# Mutating a minibinder against putative peroxiredoxin bcp

The starting design is a helical minibinder of 76 residues that lays its fourth helix across a patch of the target, putative peroxiredoxin bcp, made mostly of loops.

Target sequence: MVNVGQKAPPFTLVDTELKMRSLDEFKGKKVVLSFFVAASSPVCTKEMCTFRDEWNEISKLGAHVIGISNDGPFANKAFAEAQHLNFPVLGDYKSKTIRDYDVLMPDLLHVKGYDAAKRSVFIVDEAGTVVYKWVSDNPLLEPNYQEIMDFLKKK

Starting binder: MTKEEILRRMSKLSPEQRELAVKMVDYYERNGLDFEEAEEYLSRFERNWQAAKSEELREMVIHDFIRFVLRILAEQ

Predicted structure:
Amino acid sequence: MVNVGQKAPPFTLVDTELKMRSLDEFKGKKVVLSFFVAASSPVCTKEMCTFRDEWNEISKLGAHVIGISNDGPFANKAFAEAQHLNFPVLGDYKSKTIRDYDVLMPDLLHVKGYDAAKRSVFIVDEAGTVVYKWVSDNPLLEPNYQEIMDFLKKK
Amino acid sequence: MTKEEILRRMSKLSPEQRELAVKMVDYYERNGLDFEEAEEYLSRFERNWQAAKSEELREMVIHDFIRFVLRILAEQ
Repeated sequence: MVNVGQKAPPFTLVDTELKMRSLDEFKGKKVVLSFFVAASSPVCTKEMCTFRDEWNEISKLGAHVIGISNDGPFANKAFAEAQHLNFPVLGDYKSKTIRDYDVLMPDLLHVKGYDAAKRSVFIVDEAGTVVYKWVSDNPLLEPNYQEIMDFLKKK
Repeated sequence: MTKEEILRRMSKLSPEQRELAVKMVDYYERNGLDFEEAEEYLSRFERNWQAAKSEELREMVIHDFIRFVLRILAEQ
């Protein structure tokens, strides 16, 4: 289980341009890690578009946004293009990062190898420490975006 | 989109994976649903498969198509 005050588990994941991206490239910066259930699904679309729309404010607060799901780079690219997402969307298609963050949602129609992430938000500070955590067992529940923005305003 | 068309275009899928894709088509047909989104995903699958230069990339192409199929089946 990943808790506030602990070092964020590292990852290296494929982006929509087939390049590997790692948590370490964001050292010295705050990162909003948004785990989402499935690319192009309705709630995930609303969530990612909300982060897209808030991107300028989040950036002014010294933070970056990264989306992560069990989708691969091809589904993520289709999603990001359709919704004009302006932040990295990374594919954890083997679910290693999802398991390391303890946000695995089991059994997408009981088909082995096709996991999902629980919808969740982690904020990782400039030193790589988890300073905020929200995890939902309800895939229809969105994060509290105002709470996240209020947290990022804290120094 | 028809079952015959899916079987022809999806020869790369395992028998189990093809069965899932056929179930998706059955769902569309039973409910009179528009295949436009499914055809777009199938076309993307075909293009990405042809462009993929490694076995790992090809695994990801299949993975992503089956996740789409499962998303549709979950809507039942």

Along that helix, the binder's L57, M60 and V61 meet the target's L18, P73, F74 and Y93. The binder's H63, D64 and R67 form hydrogen bonds around target residues 70–75, while its I66, L70 and A74 face the target loop running from L108 to Y114.

Every verdict on binding comes from a computed assessment of the interface, and the structures too are predicted, not measured. Each candidate is compared with the baseline, the best design so far, and its mutations are carried forward only if it does better.

## M60F

Problem: The binder's M60 rests against the target's P73, F74 and Y93. Could M60F weaken the interaction?

Solution: Yes, it is predicted to weaken it greatly. F60 keeps those neighbours and reaches target V14, but binder E56 loses its hydrogen bond to target Y93, and binder H63 and I66 leave target Y114. A rigid ring may fit less easily than flexible methionine, displacing the helix.

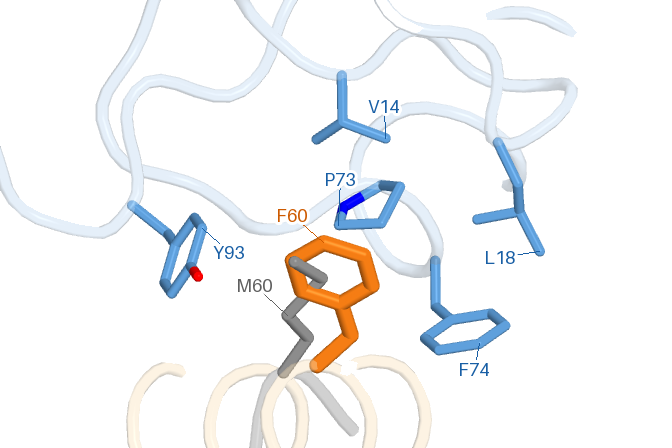
M60F beside target V14, P73, F74 and Y93, with the old side chain gray, the new one orange and target residues blue. Only one of the repeated predictions is pictured each time, with dashes for its possible hydrogen bonds; some don't hold up in repeat predictions, and the text doesn't count them.

## L20M

Problem: L20, in the binder's second helix, only grazes target V111. True or false: L20M would cost the binder some binding.

Solution: False; predicted binding is retained, and the baseline stays. M20 makes no lasting contact. Elsewhere, the binder gains contacts with target Y93 and V111 and loses some with Y114. Position 20 seems too peripheral to matter much.

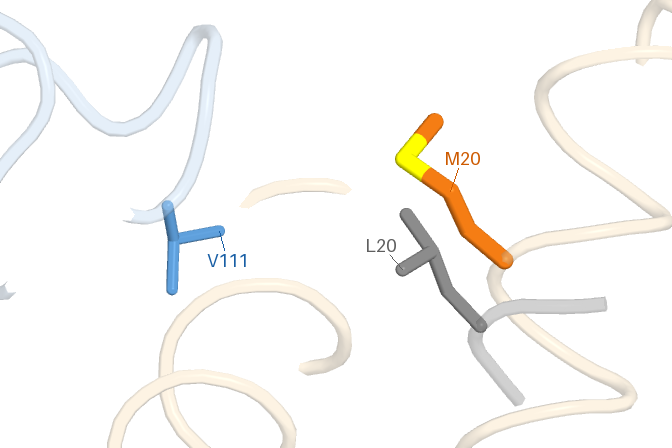
L20M near target V111.

## N48I, D64R and L70V

Problem: Binder N48 touches target F74, binder D64 hydrogen-bonds to the backbone of target G72, F74 and A75, and binder L70 nestles among target L108, L109, V111 and Y114. How does binding shift, if at all, with N48I, D64R and L70V?

Solution: The prediction shifts sharply downward, and the binder cannot be placed reliably. Arginine cannot accept backbone hydrogen bonds as aspartate does, which makes D64R a suspect, though the mutations are not separated here.

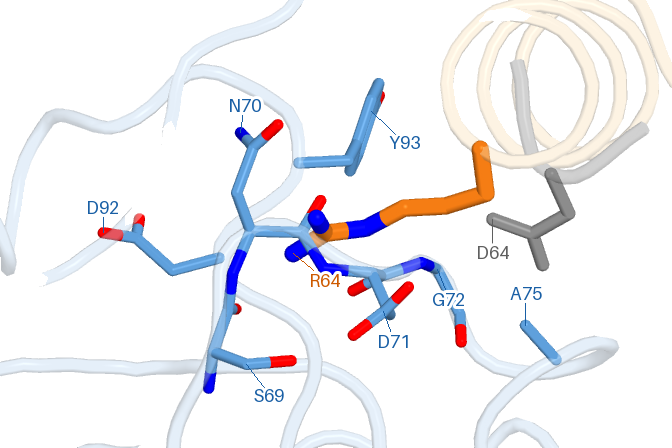
D64R, laid onto the earlier design's pose, near target N70, D71, G72 and A75.

## D64S

Problem: Binder D64 both hugs and hydrogen-bonds to target G72, F74 and A75. Could D64S alone weaken the interaction?

Solution: Yes, the modelled loss is large, and no dependable pose emerges. The carboxylate probably caps the start of the target's helix, where backbone NH groups need partners. Serine is shorter and uncharged, and apparently cannot fill that role.

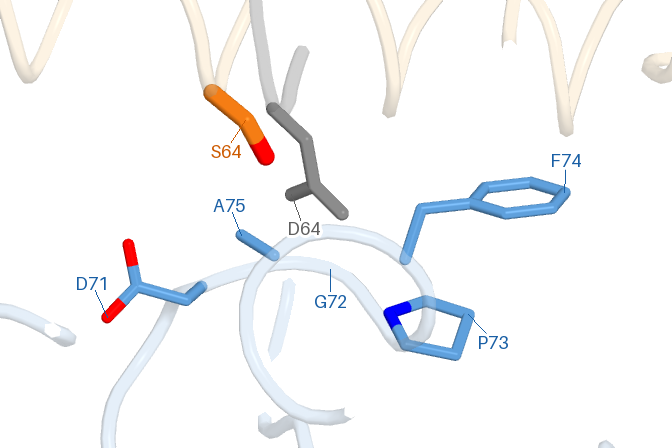
D64S beside target G72, P73, F74 and A75.

## V61H

Problem: Binder V61 lies against target F74. True or false: V61H would cost the binder some binding.

Solution: True, much of the predicted binding is lost. H61 still touches target F74, but binder N48 no longer does, and binder H63 loses target Y114. A larger, more polar side chain probably crowds the space around F74.

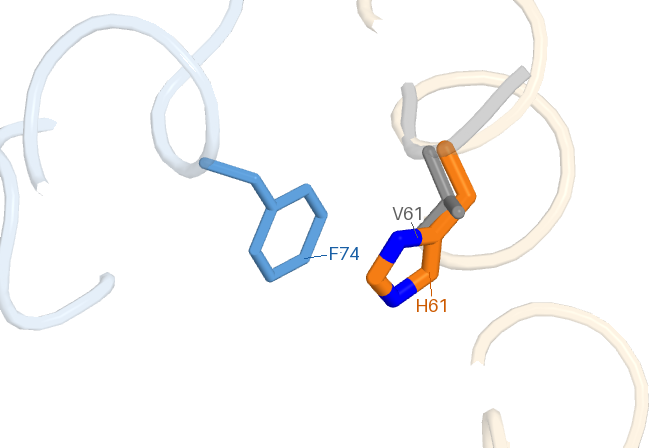
V61H beside target F74.

## Q17F, L70E and L73F

Problem: Binder Q17 hydrogen-bonds to target Y114, binder L70 sits against the target's 108–114 loop, and binder L73 brushes target L109. Which way, if any, do Q17F, L70E and L73F move binding?

Solution: Far downward, by prediction. Neither new phenylalanine holds on to the target, and E70 keeps only target Y114. Putting a charge against a greasy loop and removing the Q17 hydrogen bond could both contribute.

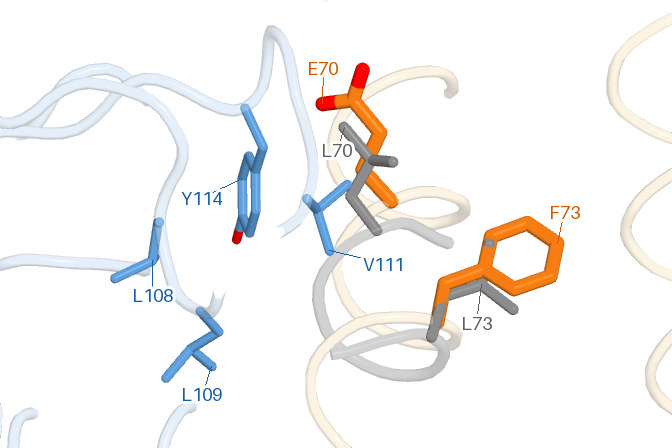
L70E and L73F near target L108, L109, V111 and Y114.

## R44Y, M60F and L70F

Problem: Binder R44, in the third helix, touches target A78; binder M60 meets target P73, F74 and Y93; binder L70 meets the 108–114 loop. Could R44Y, M60F and L70F weaken the interaction?

Solution: Yes, severely in the model, and the binder changes position. Y44 touches target F74 and hydrogen-bonds to its backbone, and F60 adds target V14, but F70 only skims target Y114. Binder E56 again loses its bond to target Y93. M60F is damaging alone, so this says little about the other mutations.

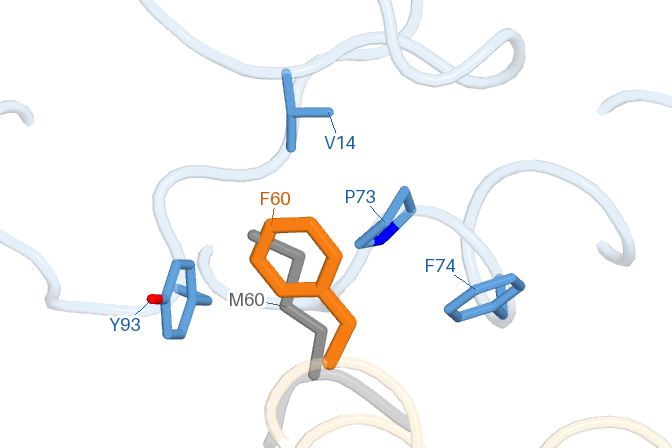
M60F among target V14, P73, F74 and Y93.

## V61F, L70V and A74L

Problem: Binder V61 touches target F74, binder L70 the 108–114 loop, and binder A74 target L109. True or false: V61F, L70V and A74L would cost some binding.

Solution: True; computed binding falls steeply, leaving the pose uncertain. Bulk at 61 may be unwelcome, as with histidine, but the blame cannot be assigned to one mutation.

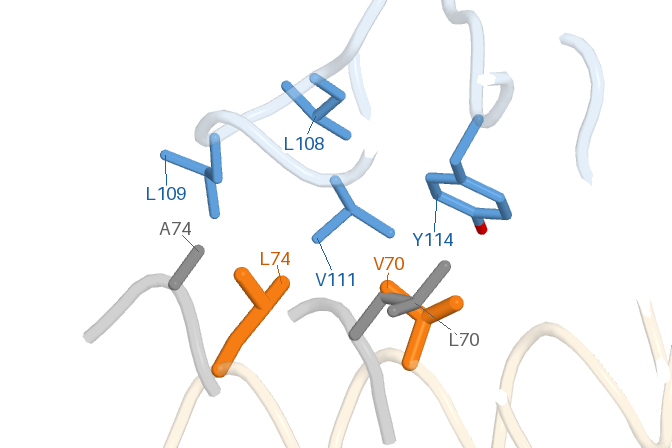
L70V and A74L near target L108, L109, V111 and Y114.

## M60F, D64A and L70W

Problem: Binder M60 lies by target P73, F74 and Y93, binder D64 bonds to the adjoining backbone, and binder L70 meets the 108–114 loop. What happens to binding with M60F, D64A and L70W?

Solution: It is expected to drop heavily, and the model finds no trustworthy placement. Alanine cannot make aspartate's hydrogen bonds, and M60F is already costly alone, so tryptophan's own effect stays unknown.

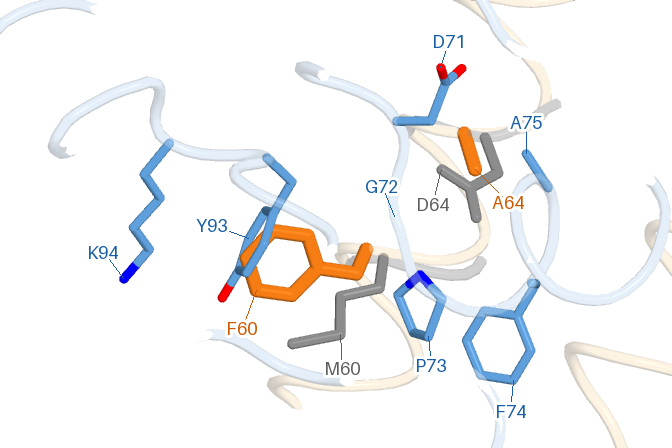
M60F and D64A, laid onto the earlier design's pose, near target G72, P73, F74, A75 and Y93.

## N48Q, M60I and H63D

Problem: Binder N48 and M60 both touch target F74. Binder H63 hydrogen-bonds to the backbone of target N70 and leans on target Y93 and Y114. Could N48Q, M60I and H63D weaken the interaction?

Solution: Yes, the predicted weakening is large, with no settled pose. D63 would trade a hydrogen-bond donor for a negative charge near target D71, and branched I60 may fit poorly. Neither explanation is tested separately.

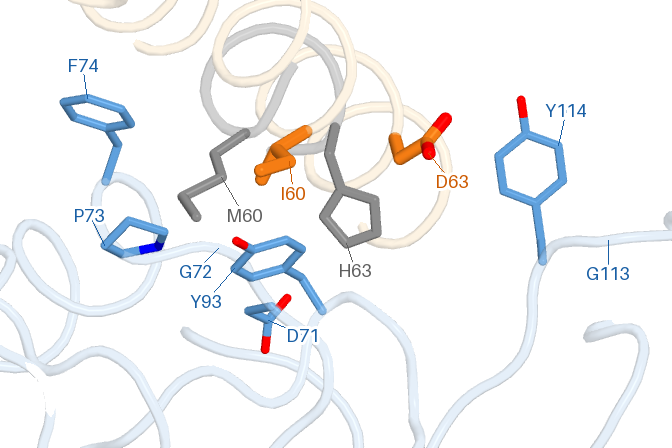
M60I and H63D near target D71, P73, F74, Y93 and Y114.

## I66V, R67E and A74S

Problem: Binder I66 touches target Y114, and binder A74 target L109. Binder R67 forms a salt bridge with target D71 and hydrogen-bonds to target N70 and the backbone of V37 and D115. True or false: I66V, R67E and A74S would cost some binding.

Solution: True, predicted binding suffers badly and the placement becomes unreliable. Charge reversal at 67 is the likeliest cause, since glutamate would repel target D71 and cannot donate those hydrogen bonds, but the other mutations may contribute.

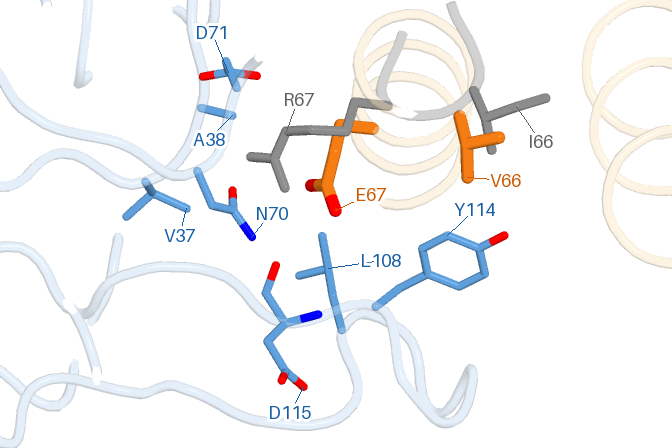
R67E and I66V near target V37, N70, D71, Y114 and D115.

## E36D

Problem: E36, in the binder's third helix, has no persistent contact with the target. Does E36D shift binding, and which way?

Solution: The prediction hardly shifts, so the baseline stands. D36 is also clear of the target, and shortening a side chain there while keeping its charge presumably goes unnoticed.

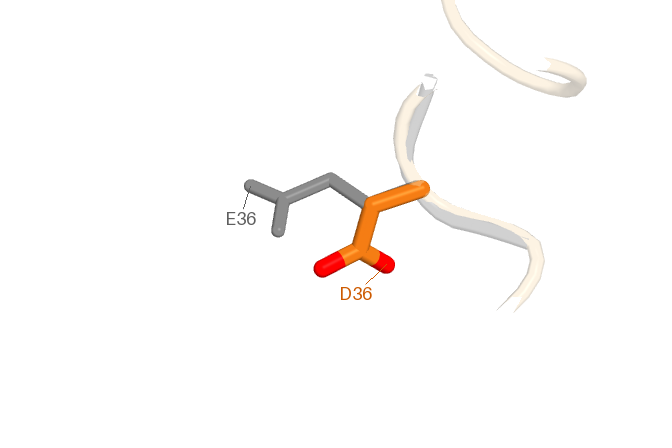
E36D, with no target residue close enough to be drawn.

## I66L

Problem: Binder I66 leans on target Y114. Could I66L weaken the interaction?

Solution: Unlikely; modelled binding stays similar, and the baseline is unchanged. L66 loses touch with target Y114, as do binder H63 and R67, while binder R71 and A74 pick it up. The contacts around this loop appear able to rearrange at little cost.

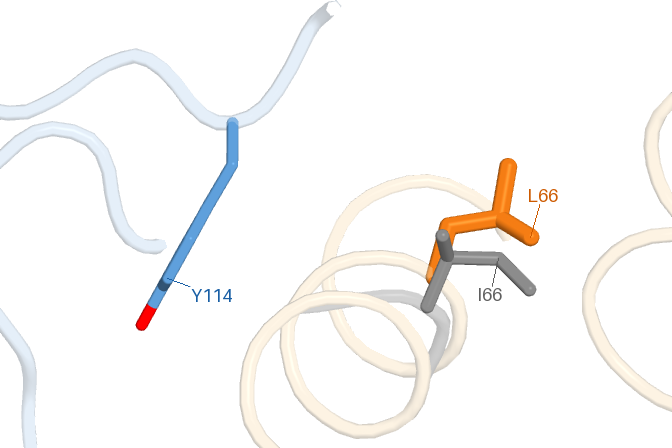
I66L beside target Y114.

## Q17L, L57D and L73Q

Problem: Binder Q17 hydrogen-bonds to target Y114, binder L57 rests on target L18, and binder L73 grazes target L109. True or false: Q17L, L57D and L73Q would cost some binding.

Solution: True; the computed loss is large, and no convincing pose remains. Aspartate at 57 would press a charge against a hydrophobic surface, though the lost Q17 hydrogen bond or the change at 73 could also matter.

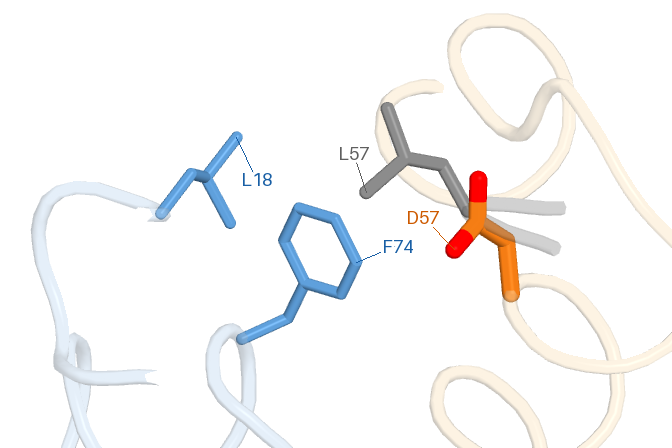
L57D, laid onto the earlier design's pose, near target L18 and F74.

## N48L, L70V and A74L

Problem: Binder N48 touches target F74, binder L70 spans target L108, L109, V111 and Y114, and binder A74 touches target L109. How does binding respond to N48L, L70V and A74L?

Solution: It shifts well downward in the prediction. L48 and L74 keep their predecessors' partners, but V70 no longer reaches target V111 or Y114. That shorter reach may explain the loss, although valine is not tried alone.

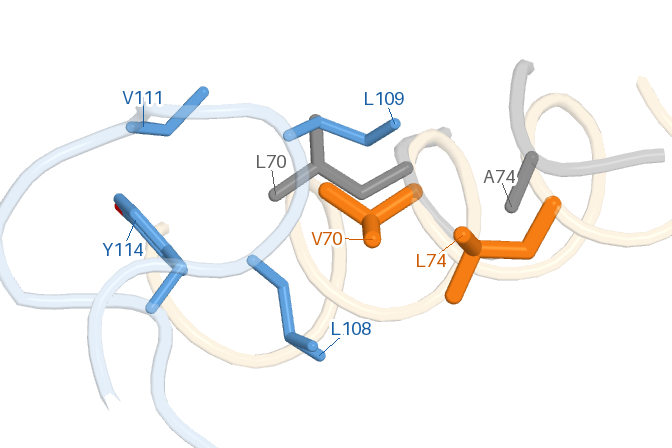
L70V and A74L beside target L108, L109, V111 and Y114.

## L70Y

Problem: Binder L70 sits against target L108, L109, V111 and Y114. Could L70Y alone weaken the interaction?

Solution: Unlikely; it is predicted to strengthen it, and this candidate becomes the baseline. Y70 gives up target L108 and L109 and lies along V111, G113 and Y114. Its long, flat side chain may cover that part of the loop better. The gain comes even though binder H63 and I66 lose target Y114 and binder D64 sits close to the like-charged target D71. The earlier phenylalanine and tryptophan both came with M60F, so they are not fair comparisons.

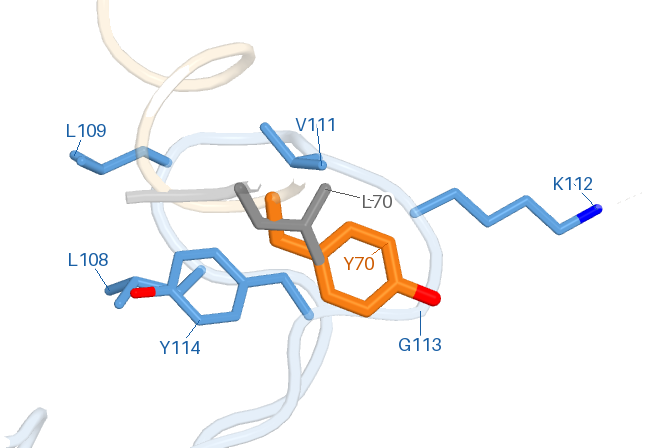
L70Y beside target L108, L109, V111, G113 and Y114.

## M1P, M10L and V61A

Problem: In the baseline carrying L70Y, binder M1 and M10 lie in loops without regular target contact, and binder V61 touches target F74. True or false: M1P, M10L and V61A would cost some binding.

Solution: False; it gains predicted binding, and all three mutations join the baseline. P1 and L10 stay off the target, while A61 still touches target F74. A small residue may let the helix settle closer, consistent with the poor showing of histidine and phenylalanine here. The contacts do not explain the gain, however, and no single mutation can take the credit.

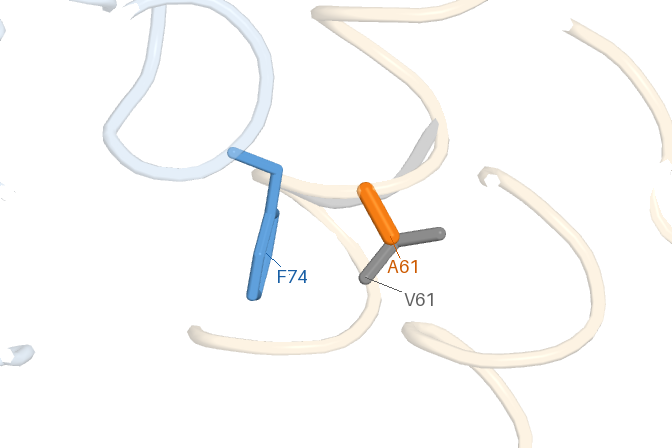
V61A beside target F74.

## R44F

Problem: In this baseline, binder R44 only brushes target A78. How does binding shift, if at all, with R44F?

Solution: It is predicted to stay about level, so the mutation is not kept. F44 meets target F74, and binder Y70 gains a hydrogen bond to the backbone of target G113. These added contacts bring no clear benefit, perhaps because F74 is already well covered.

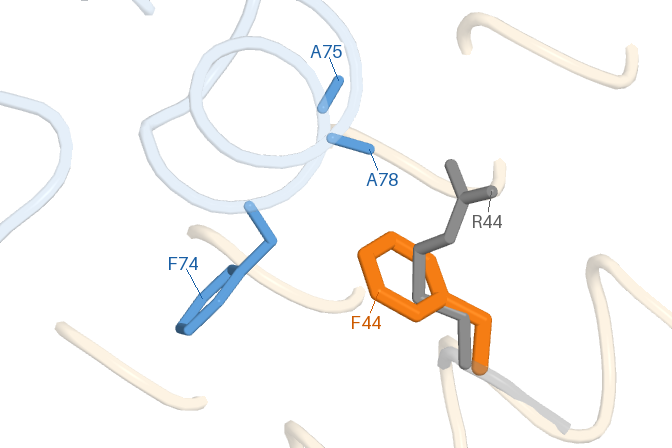
R44F near target F74, A75 and A78.

## L57I

Problem: Binder L57 rests on target L18. Could L57I weaken the interaction?

Solution: Unlikely; computed binding stays similar, and the baseline holds. I57 keeps target L18 and adds F74, which binder D64 also gains and binder M60 loses. Either hydrophobic isomer seems to suit this spot.

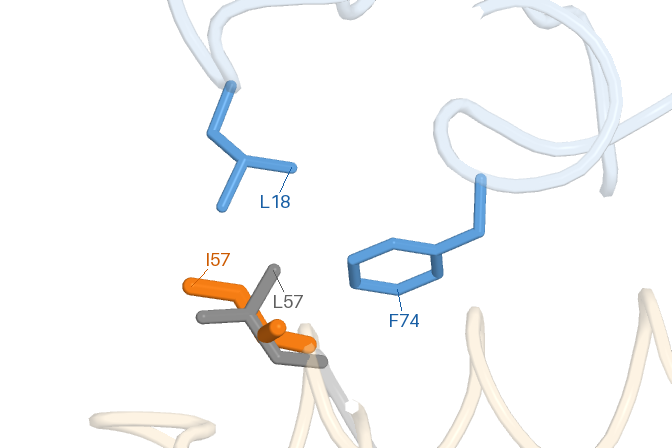
L57I beside target L18 and F74.

## The final design

The best design carries M1P, M10L, V61A and L70Y. It has a confidently modelled interface and is predicted to bind better than the start.

Final binder: PTKEEILRRLSKLSPEQRELAVKMVDYYERNGLDFEEAEEYLSRFERNWQAAKSEELREMAIHDFIRFVYRILAEQ

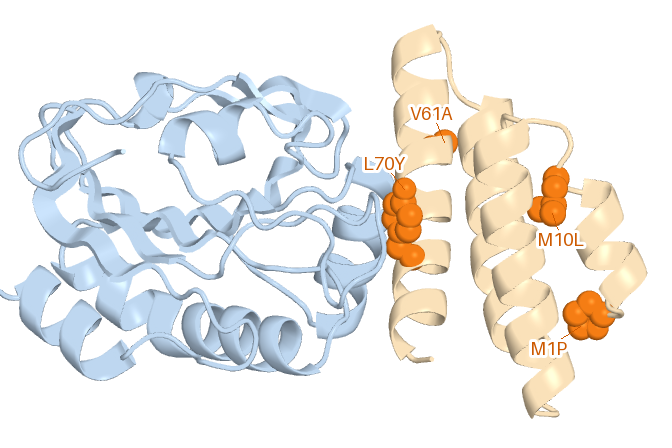
The final complex, with the target pale blue, the binder pale orange and side chains that differ from the start as orange spheres.

## What this target wants

The predictions favor a helix with a polar centre and mostly hydrophobic flanks. At the centre, binder D64 accepts hydrogen bonds from the backbone of target G72, F74 and A75, and every candidate replacing it fares much worse. Binder R67 pairs with target D71, and binder H63 bonds to the backbone of target N70. Both look worth keeping, although they are changed only in combinations.

On one flank, around target L18, F74 and Y93, the models favor leucine or isoleucine at binder position 57, methionine at 60 and a small side chain at 61, with binder E56 bonding to Y93. On the other, they favor tyrosine at 70, lying along target V111, G113 and Y114. The swaps tried singly at binder positions 20, 36, 44 and 66 make little predicted difference.

The predictions argue against phenylalanine at 60, bulk at 61 and loss of the aspartate at 64. Less directly, they also argue against valine at 70 and acidic residues at 57, 63, 67 or 70.